The target is a pyridoxamine 5'-phosphate oxidase N-terminal domain-containing protein from the Asgard group.

Target sequence: MKCMKIEDVIDYFKTQPLMYLATIDGDKPKVRPMTLIYHKDTCWFVSIAGRKKIKELEANSFVEFAINPQDREDMSTIRGTGKTILIDDAEIRQDLANAIPWFDGYWESAEDPRFYLYKIDLEKISVQIPVKRDIHIFDLKTGDTEIKSE

Starting minibinder sequence: MRELRRLLRLSRSRDREKFEELIEIVDELIEIFEEEGEDFAVRFLRELKEAAEEAAEDPDDEEKLARLRERARNYVGFMFSAED

This is the structural model for those sequences.
């Protein structure tokens, strides 16, 4: 019997899937589709300037995302929770600008002040297993794994 | 939004028929964006179309499948970077 491992979920992140990213606006949740960028063992996302989520994340960095891997039979809903970090470091910004194929569609350079790069500092990942209806929970701060029914 | 998710699903299949369906969708999108003057969207869609045509010719070729999925991600990544 093959057990779901964190590496299986990370392999899925490498496909840079569509995620629905939830942020907090005061006491109200907000959600939108984003591309999850996986690069150097880290999850990231980008935004153009002027978007509402930028001020939301500045005020409250906690996020949750959900991914529905409709192209897989061995996993369904993946959830990730953690905190975002806005990246100001020039080397990291240049590295991600080089790694993003659509970068030049929006930004002139990695120094462009309209280029917002966020790292997601993940705390937990959960994945729902189809058929068995198990949920595998990976606590990324402790390294613990928990399996729940339903 | 529904069309973007369908585009991603089709690009991750291994079926010639699915790739032909994808090409049809991409052609419709190219026509729309050309009329709107959206040059970057058209560029990414044309790259996606080419990759889909190559994959449809040889749906067992892992390199062509990987290229198709990469081109689909490029288009979707471009489209979603502007989300609120």
């Amino acid at each position: 019997m093959k057990c779901m491992k964190i590496e299986d979920v990370i392999d899925y992140f490498k496909t840079q899937p569509l995620m629905y990213l939830a942020t907090i606006d005061g006491d109200k949740p907000k959600v939108r589709p984003m591309t999850l960028i996986y690069h150097k063992d880290t999850c990231w996302f980008v935004s153009i300037a002027g978007r509402k989520k930028i001020k939301e994340l500045e005020a409250n960095s906690f996020v949750e995302f959900a991914i529905n891997p409709q192209d897989r039979e061995d996993m369904s809903t993946i959830r990730g929770t953690g905190k975002t970090i806005l990246i100001d470091d020039a080397e990291i910004r240049q590295d991600l600008a080089n790694a993003i194929p659509w970068f030049d569609g929006y930004w002139e350079s990695a120094e462009d002040p309209r280029f917002y790069l966020y790292k997601i500092d993940l705390e937990k990942i959960s994945v729902q297993i189809p058929v068995k209806r198990d949920i595998h929970i990976f606590d990324l701060k402790t390294g613990d794994t928990e399996i729940k029914s339903e | 939004m529904r069309e973007l998710r369908r585009l991603l699903r089709l690009s991750r299949s291994r079926d010639r028929e699915k790739f032909e369906e994808l090409i049809e969708i991409v052609d419709e999108l190219i026509e729309i964006f050309e009329e709107e003057g959206e040059d970057f969207a058209v560029r990414f869609l044309r790259e996606l179309k080419e990759a889909a045509e190559e994959a449809a010719e040889d749906p067992d070729d892992e390199e062509k499948l990987a290229r198709l999925r990469e081109r689909a991600r490029n288009y979707v990544g471009f489209m979603f970077s502007a989300e609120d």

Every structure and binding outcome described here comes from computation, not from measurement.

The first candidate carries S81T, in the binder's fourth helix. S81 hydrogen bonds to target W102, makes a backbone hydrogen bond with I48 and rests against Y106. Incorporating S81T is predicted to boost affinity. T81 gives up the backbone bond but keeps the one to W102, and packs against target I48, Y106 and W107. The added methyl group probably fills nonpolar space while the hydroxyl goes on serving its partner. This candidate becomes the parent sequence.

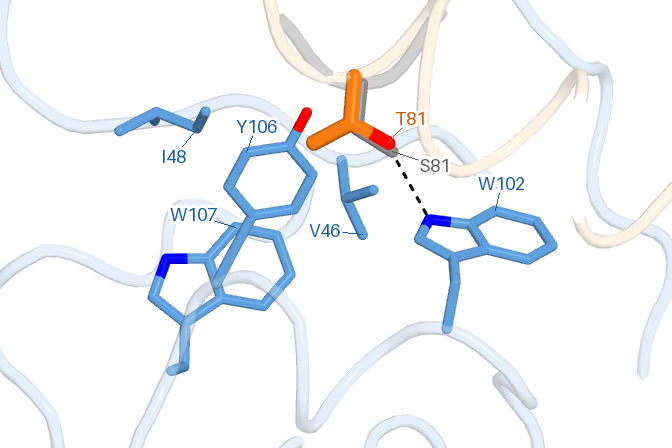
S81T near target I48, W102, Y106 and W107, with the old side chain in gray, the new one in orange and target residues in blue. The close-ups each come from a single predicted structure, whose polar contacts are dashed; the description keeps to bonds found in a majority of the models.

Next, T81L replaces that threonine, which bonds to target W102 and lies against I48, Y106 and W107. The predicted consequence is greatly weakened binding. L81 reaches further, to target V46 and S47, but cannot hydrogen bond through its side chain, and binder G77 loses its own bond to W102. Leucine seems to crowd the site, so touching more residues does not mean fitting better. T81 stays.

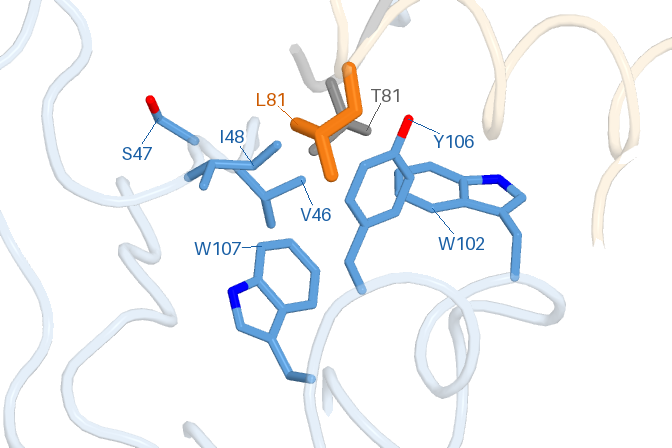
T81L among target V46, S47, I48, W102, Y106 and W107.

N74Y changes a fourth-helix residue that leans on target P101. Modelled affinity after this mutation stands below that of the parent sequence. Aromatic rings often stack well on proline, but Y74 finds no partner beyond P101, and binder T81 shifts from target I48 to S47. The ring may disturb the seating of the helix for little return, and N74 is kept.

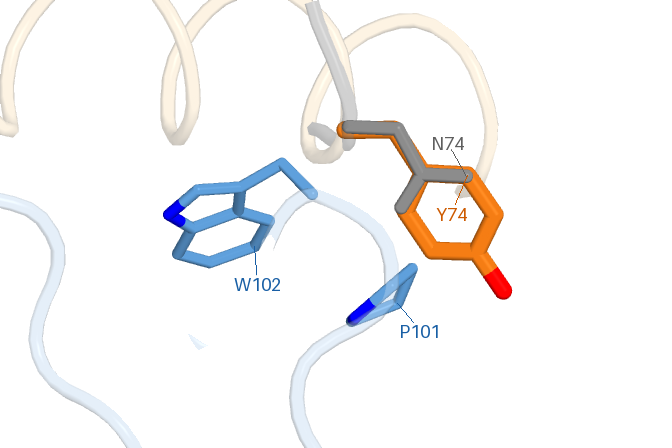
N74Y beside target P101 and W102.

F78M alters a ring on the same helix that packs against target W102, G105 and Y106, while its backbone bonds to Y106. This candidate is expected to bind more loosely than the parent sequence. M78 retains the backbone bond but packs only on W102, and the salt bridge from binder R43 to target D104 disappears. A slender, flexible side chain probably covers this patch too poorly. The mutation is dropped.

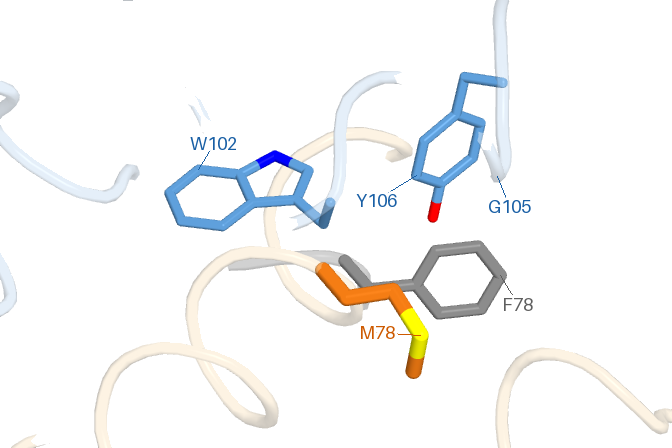
F78M against target W102, G105 and Y106.

F40Y and R43H arrive together in the third helix, where F40 lies on target D104 and G105 and R43 forms a salt bridge with D104. Incorporating the pair is predicted to reduce affinity. Y40 adds a hydrogen bond to the D104 backbone, but H43, shorter and mostly uncharged, has no lasting contact with the target. The lost charge pair is a plausible cause, although the two effects cannot be separated. Neither is kept.

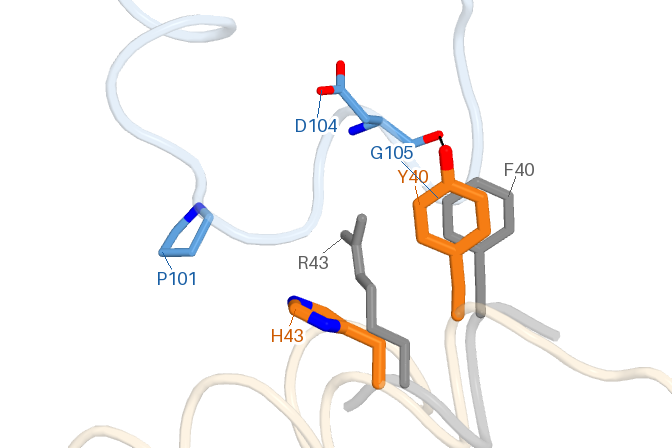
F40Y and R43H near target P101, D104 and G105.

T81F puts a ring in place of the threonine that nestles against target I48, Y106 and W107 and bonds to W102. The computed consequence is much weaker binding. F81 touches all of these and V46, but the hydrogen bonds to W102 from binder positions 81 and 77 both vanish. As with leucine, the likely trouble is too much bulk and no suitable polar group. The parent sequence is unchanged.

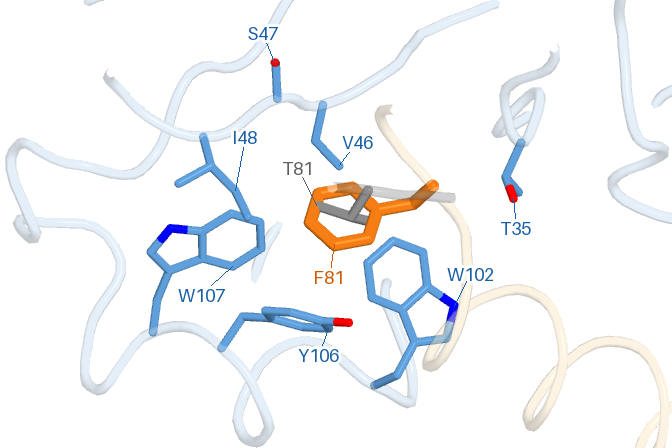
T81F among target V46, I48, W102, Y106 and W107.

T81Y exchanges the same threonine, with its bond to target W102 and its packing on I48, Y106 and W107, for a ring bearing a hydroxyl. Predicted affinity falls far below that of the parent sequence. The modelling yields no reliable bound arrangement, so new contacts cannot be described. Presumably a hydroxyl at the end of so large a side chain cannot stand in for threonine's. T81 again remains.

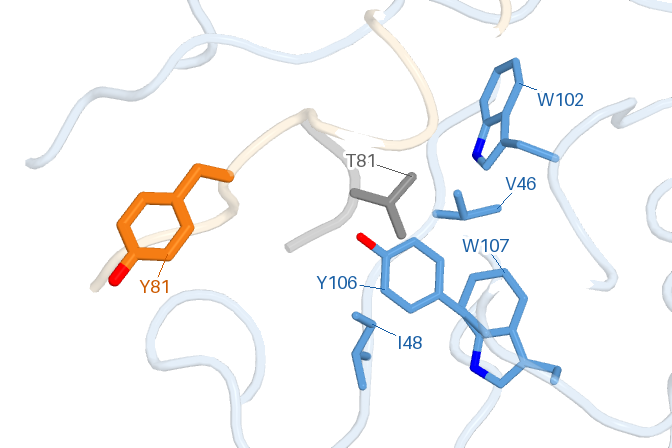
T81Y laid onto the parent sequence's pose, with target V46, I48, W102, Y106 and W107.

Another candidate combines F40N in the third helix with A82K in the fourth. F40 covers target D104 and G105, while A82 offers only a backbone hydrogen bond to R51. The resulting design is predicted to be a tighter binder than the parent sequence. N40 hydrogen bonds to the backbone of target G105, and K82 keeps the R51 bond while packing on Y106. A small amide suits exposed backbone, and lysine's long stem can lie along a ring, so either or both may help. Both enter the parent sequence.

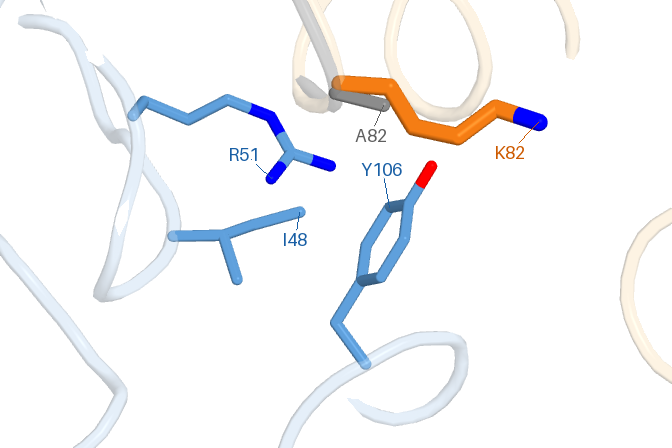
A82K near target I48, R51 and Y106.

R12K, in the first helix, is paired with G77R in the fourth. R12 touches target D71, and G77 bonds to W102 through its backbone. Incorporating both is expected to leave affinity about the same. K12 lets go of D71. R77 bonds to the backbone of target T15 and Q16 and packs on T35 and W102, but the G77 bond is gone, as are the contacts of binder R73 with T15 and N74 with P101. Gains and losses may cancel, and the pair is not adopted.

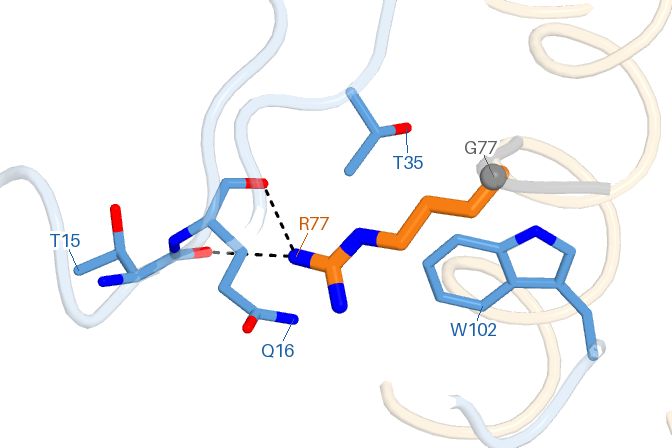
G77R with target T15, Q16, T35 and W102.

M1Y changes the binder's N-terminal residue, which sits against target Y20 and P33. The modelled consequence is weakened binding. Y1 keeps those neighbours, adds target L18 and hydrogen bonds to Y20. These apparent gains do not explain the result, and M1 stays.

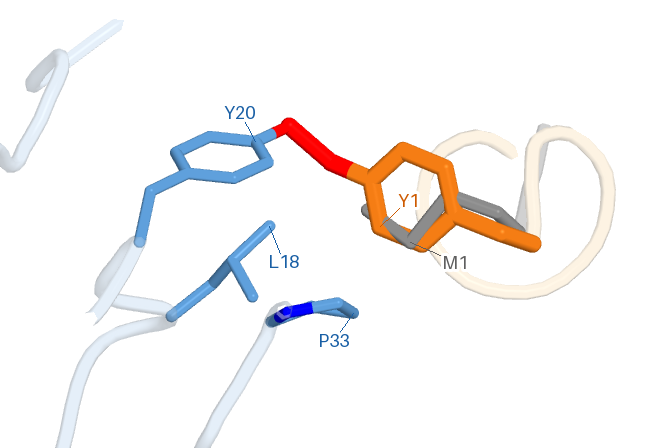
M1Y beside target L18, Y20 and P33.

F80L modifies a fourth-helix residue resting on the hydrophobic patch of target L18, P33 and M34. Predicted affinity after F80L stands above that of the parent sequence. L80 touches the same residues, while binder D84, in the tail, gains contact with target R51 and rearranges its bond to K53. Leucine may simply fit this surface more comfortably than a rigid ring, though the contacts do not settle the matter. F80L is carried forward.

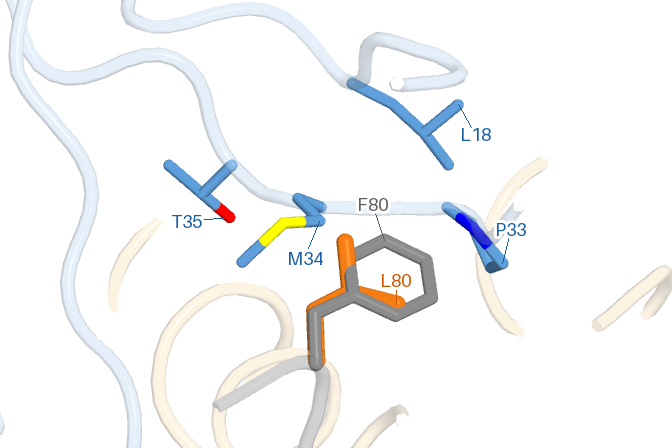
F80L against target L18, P33, M34 and T35.

F44K places a charge in the third helix, where phenylalanine packs against target W102. This candidate is computed to bind far more loosely than the parent sequence. K44 still reaches W102, but binder N40 loses its hold on target G105 and R43 loses its salt bridge to D104. The ring probably braces this stretch of helix against the target in a way that flexible, charged lysine cannot. F44 is retained.

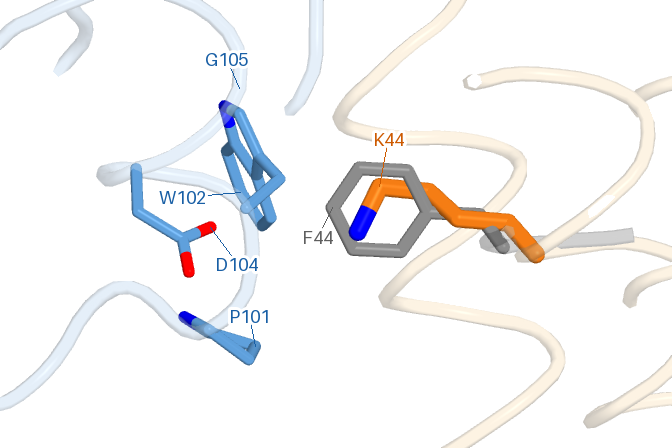
F44K near target P101, W102, D104 and G105.

F78L swaps the ring lying over target W102, G105 and Y106 for a branched aliphatic side chain. Incorporating it is predicted to make little difference to affinity. L78 preserves all that packing and the backbone bond to Y106. Set beside the methionine result, this suggests that covering the patch matters more than being aromatic. With no clear gain, the parent sequence keeps F78.

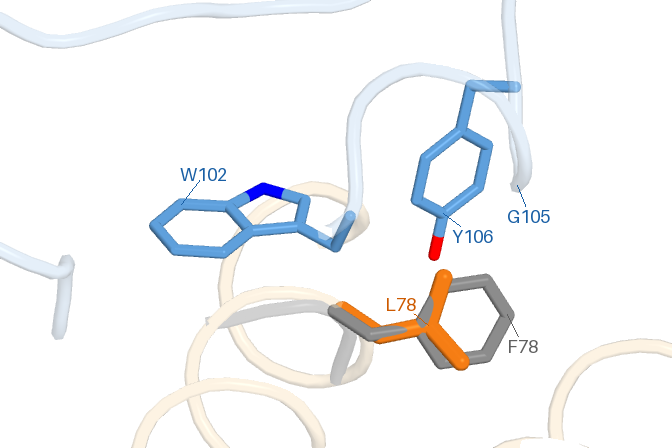
F78L against target W102, G105 and Y106.

R12Y and F44Y are tested together. Binder R12 forms a salt bridge with target D71, and F44 leans on W102. The expected consequence is weaker binding. Y12 only grazes target T15 and D71, whereas Y44 stays on W102 and adds hydrogen bonds to D104 and the G105 backbone. Losing the salt bridge may outweigh these additions, or the new hydroxyl may itself be costly to bury. Both mutations are set aside.

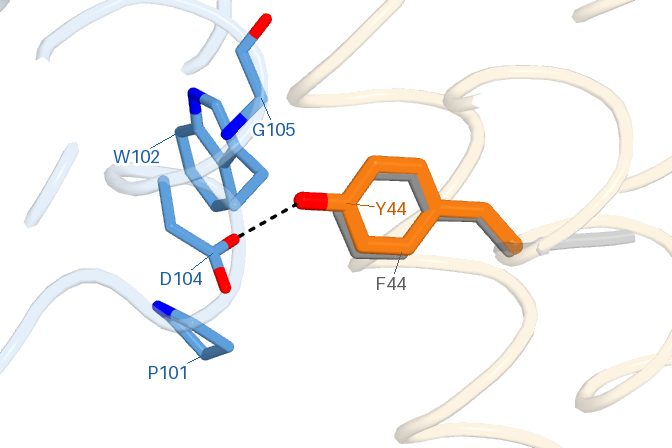
F44Y near target P101, W102, D104 and G105.

R5E and R73E reverse charges in the first and fourth helices. R5 just brushes target L18 and Y20, while R73 hydrogen bonds to the T15 backbone. Computed affinity after the pair stands below that of the parent sequence. E5 bonds to target Y20, but E73 merely rests on Q16, and binder R12 slips off D71. Glutamate cannot donate a hydrogen bond to a backbone carbonyl as arginine can, which may contribute, though neither mutation is tested alone. The arginines remain.

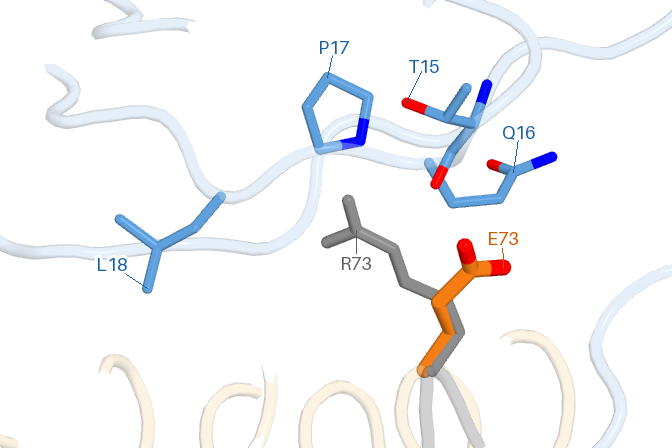
R73E beside target T15, Q16, P17 and L18.

M1Y is now evaluated in the parent sequence containing L80, where M1 touches target L18 and P33. The result is predicted to be a looser binder. Y1 contacts only P33, and binder R73 loses its bond to target T15. Since tyrosine fares worse whether it gains contacts or loses them, flexible methionine may just be easier to accommodate here. M1 is kept.

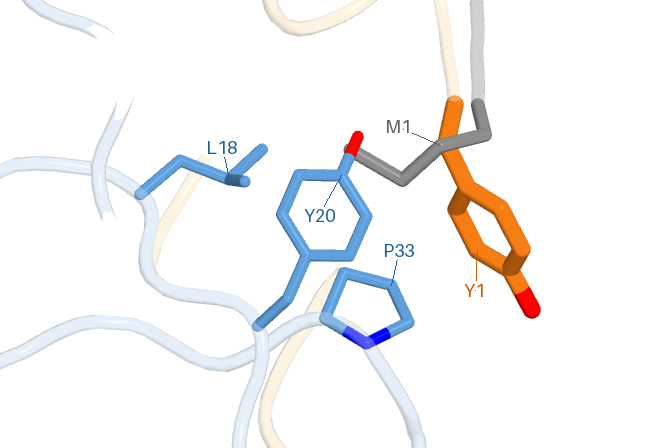
M1Y with target L18, Y20 and P33.

G77Q adds a side chain where the binder's backbone bonds to target W102. Incorporating it is predicted to lower affinity. Q77 packs on target T35 and W102 and hydrogen bonds to W102, but binder R12, R73 and L80 lose contact with D71, T15 and M34, respectively. As with arginine, a long side chain here seems to gain contacts at the expense of others. G77 stays.

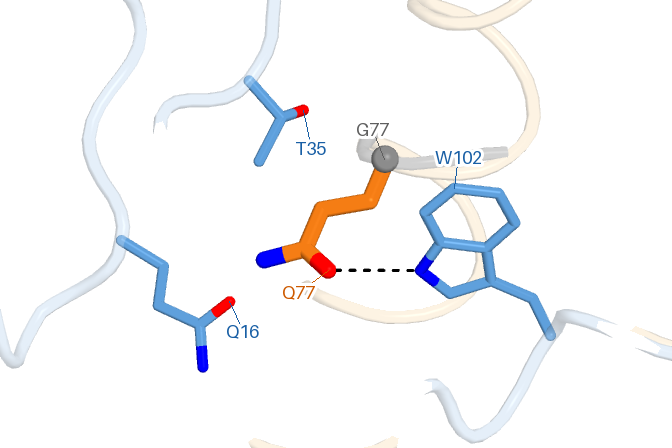
G77Q near target Q16, T35 and W102.

The best design overall carries F40N, F80L, S81T and A82K. It is predicted to bind far better than the starting design, and its interface is modelled with confidence.

Final sequence: MRELRRLLRLSRSRDREKFEELIEIVDELIEIFEEEGEDNAVRFLRELKEAAEEAAEDPDDEEKLARLRERARNYVGFMLTKED

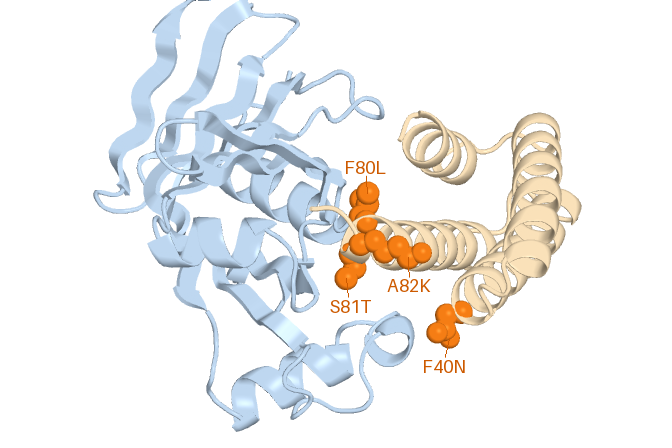
The final complex, with the target in pale blue, the binder in pale orange and the side chains that differ from the start as orange spheres.

The predictions favor a binder whose fourth helix fits closely around target W102 and Y106. Binder position 81 does best with threonine, small and able to hydrogen bond, while leucine and aromatic rings are heavily penalized. Position 80 prefers leucine to phenylalanine on target L18, P33 and M34. Position 78 accepts phenylalanine or leucine but fares worse with methionine, and glycine at 77 is not bettered. In the third helix, F44 is best left against target W102, and lysine there is to be avoided.

Around this core, the predictions favor binder N40 and K82 as a pair, meeting target G105 and Y106. They also support keeping arginines at binder positions 12, 43 and 73, facing target D71, D104 and the T15 backbone, though each was changed only alongside another mutation. The binder's E83 and D84, never mutated, hold the tail against target R32, P33 and R51 to K53. Tyrosine at binder position 1 or 74 is disfavored. Overall, the models reward modest side chains that fit and leave neighbouring bonds intact over large ones that merely touch more of the target.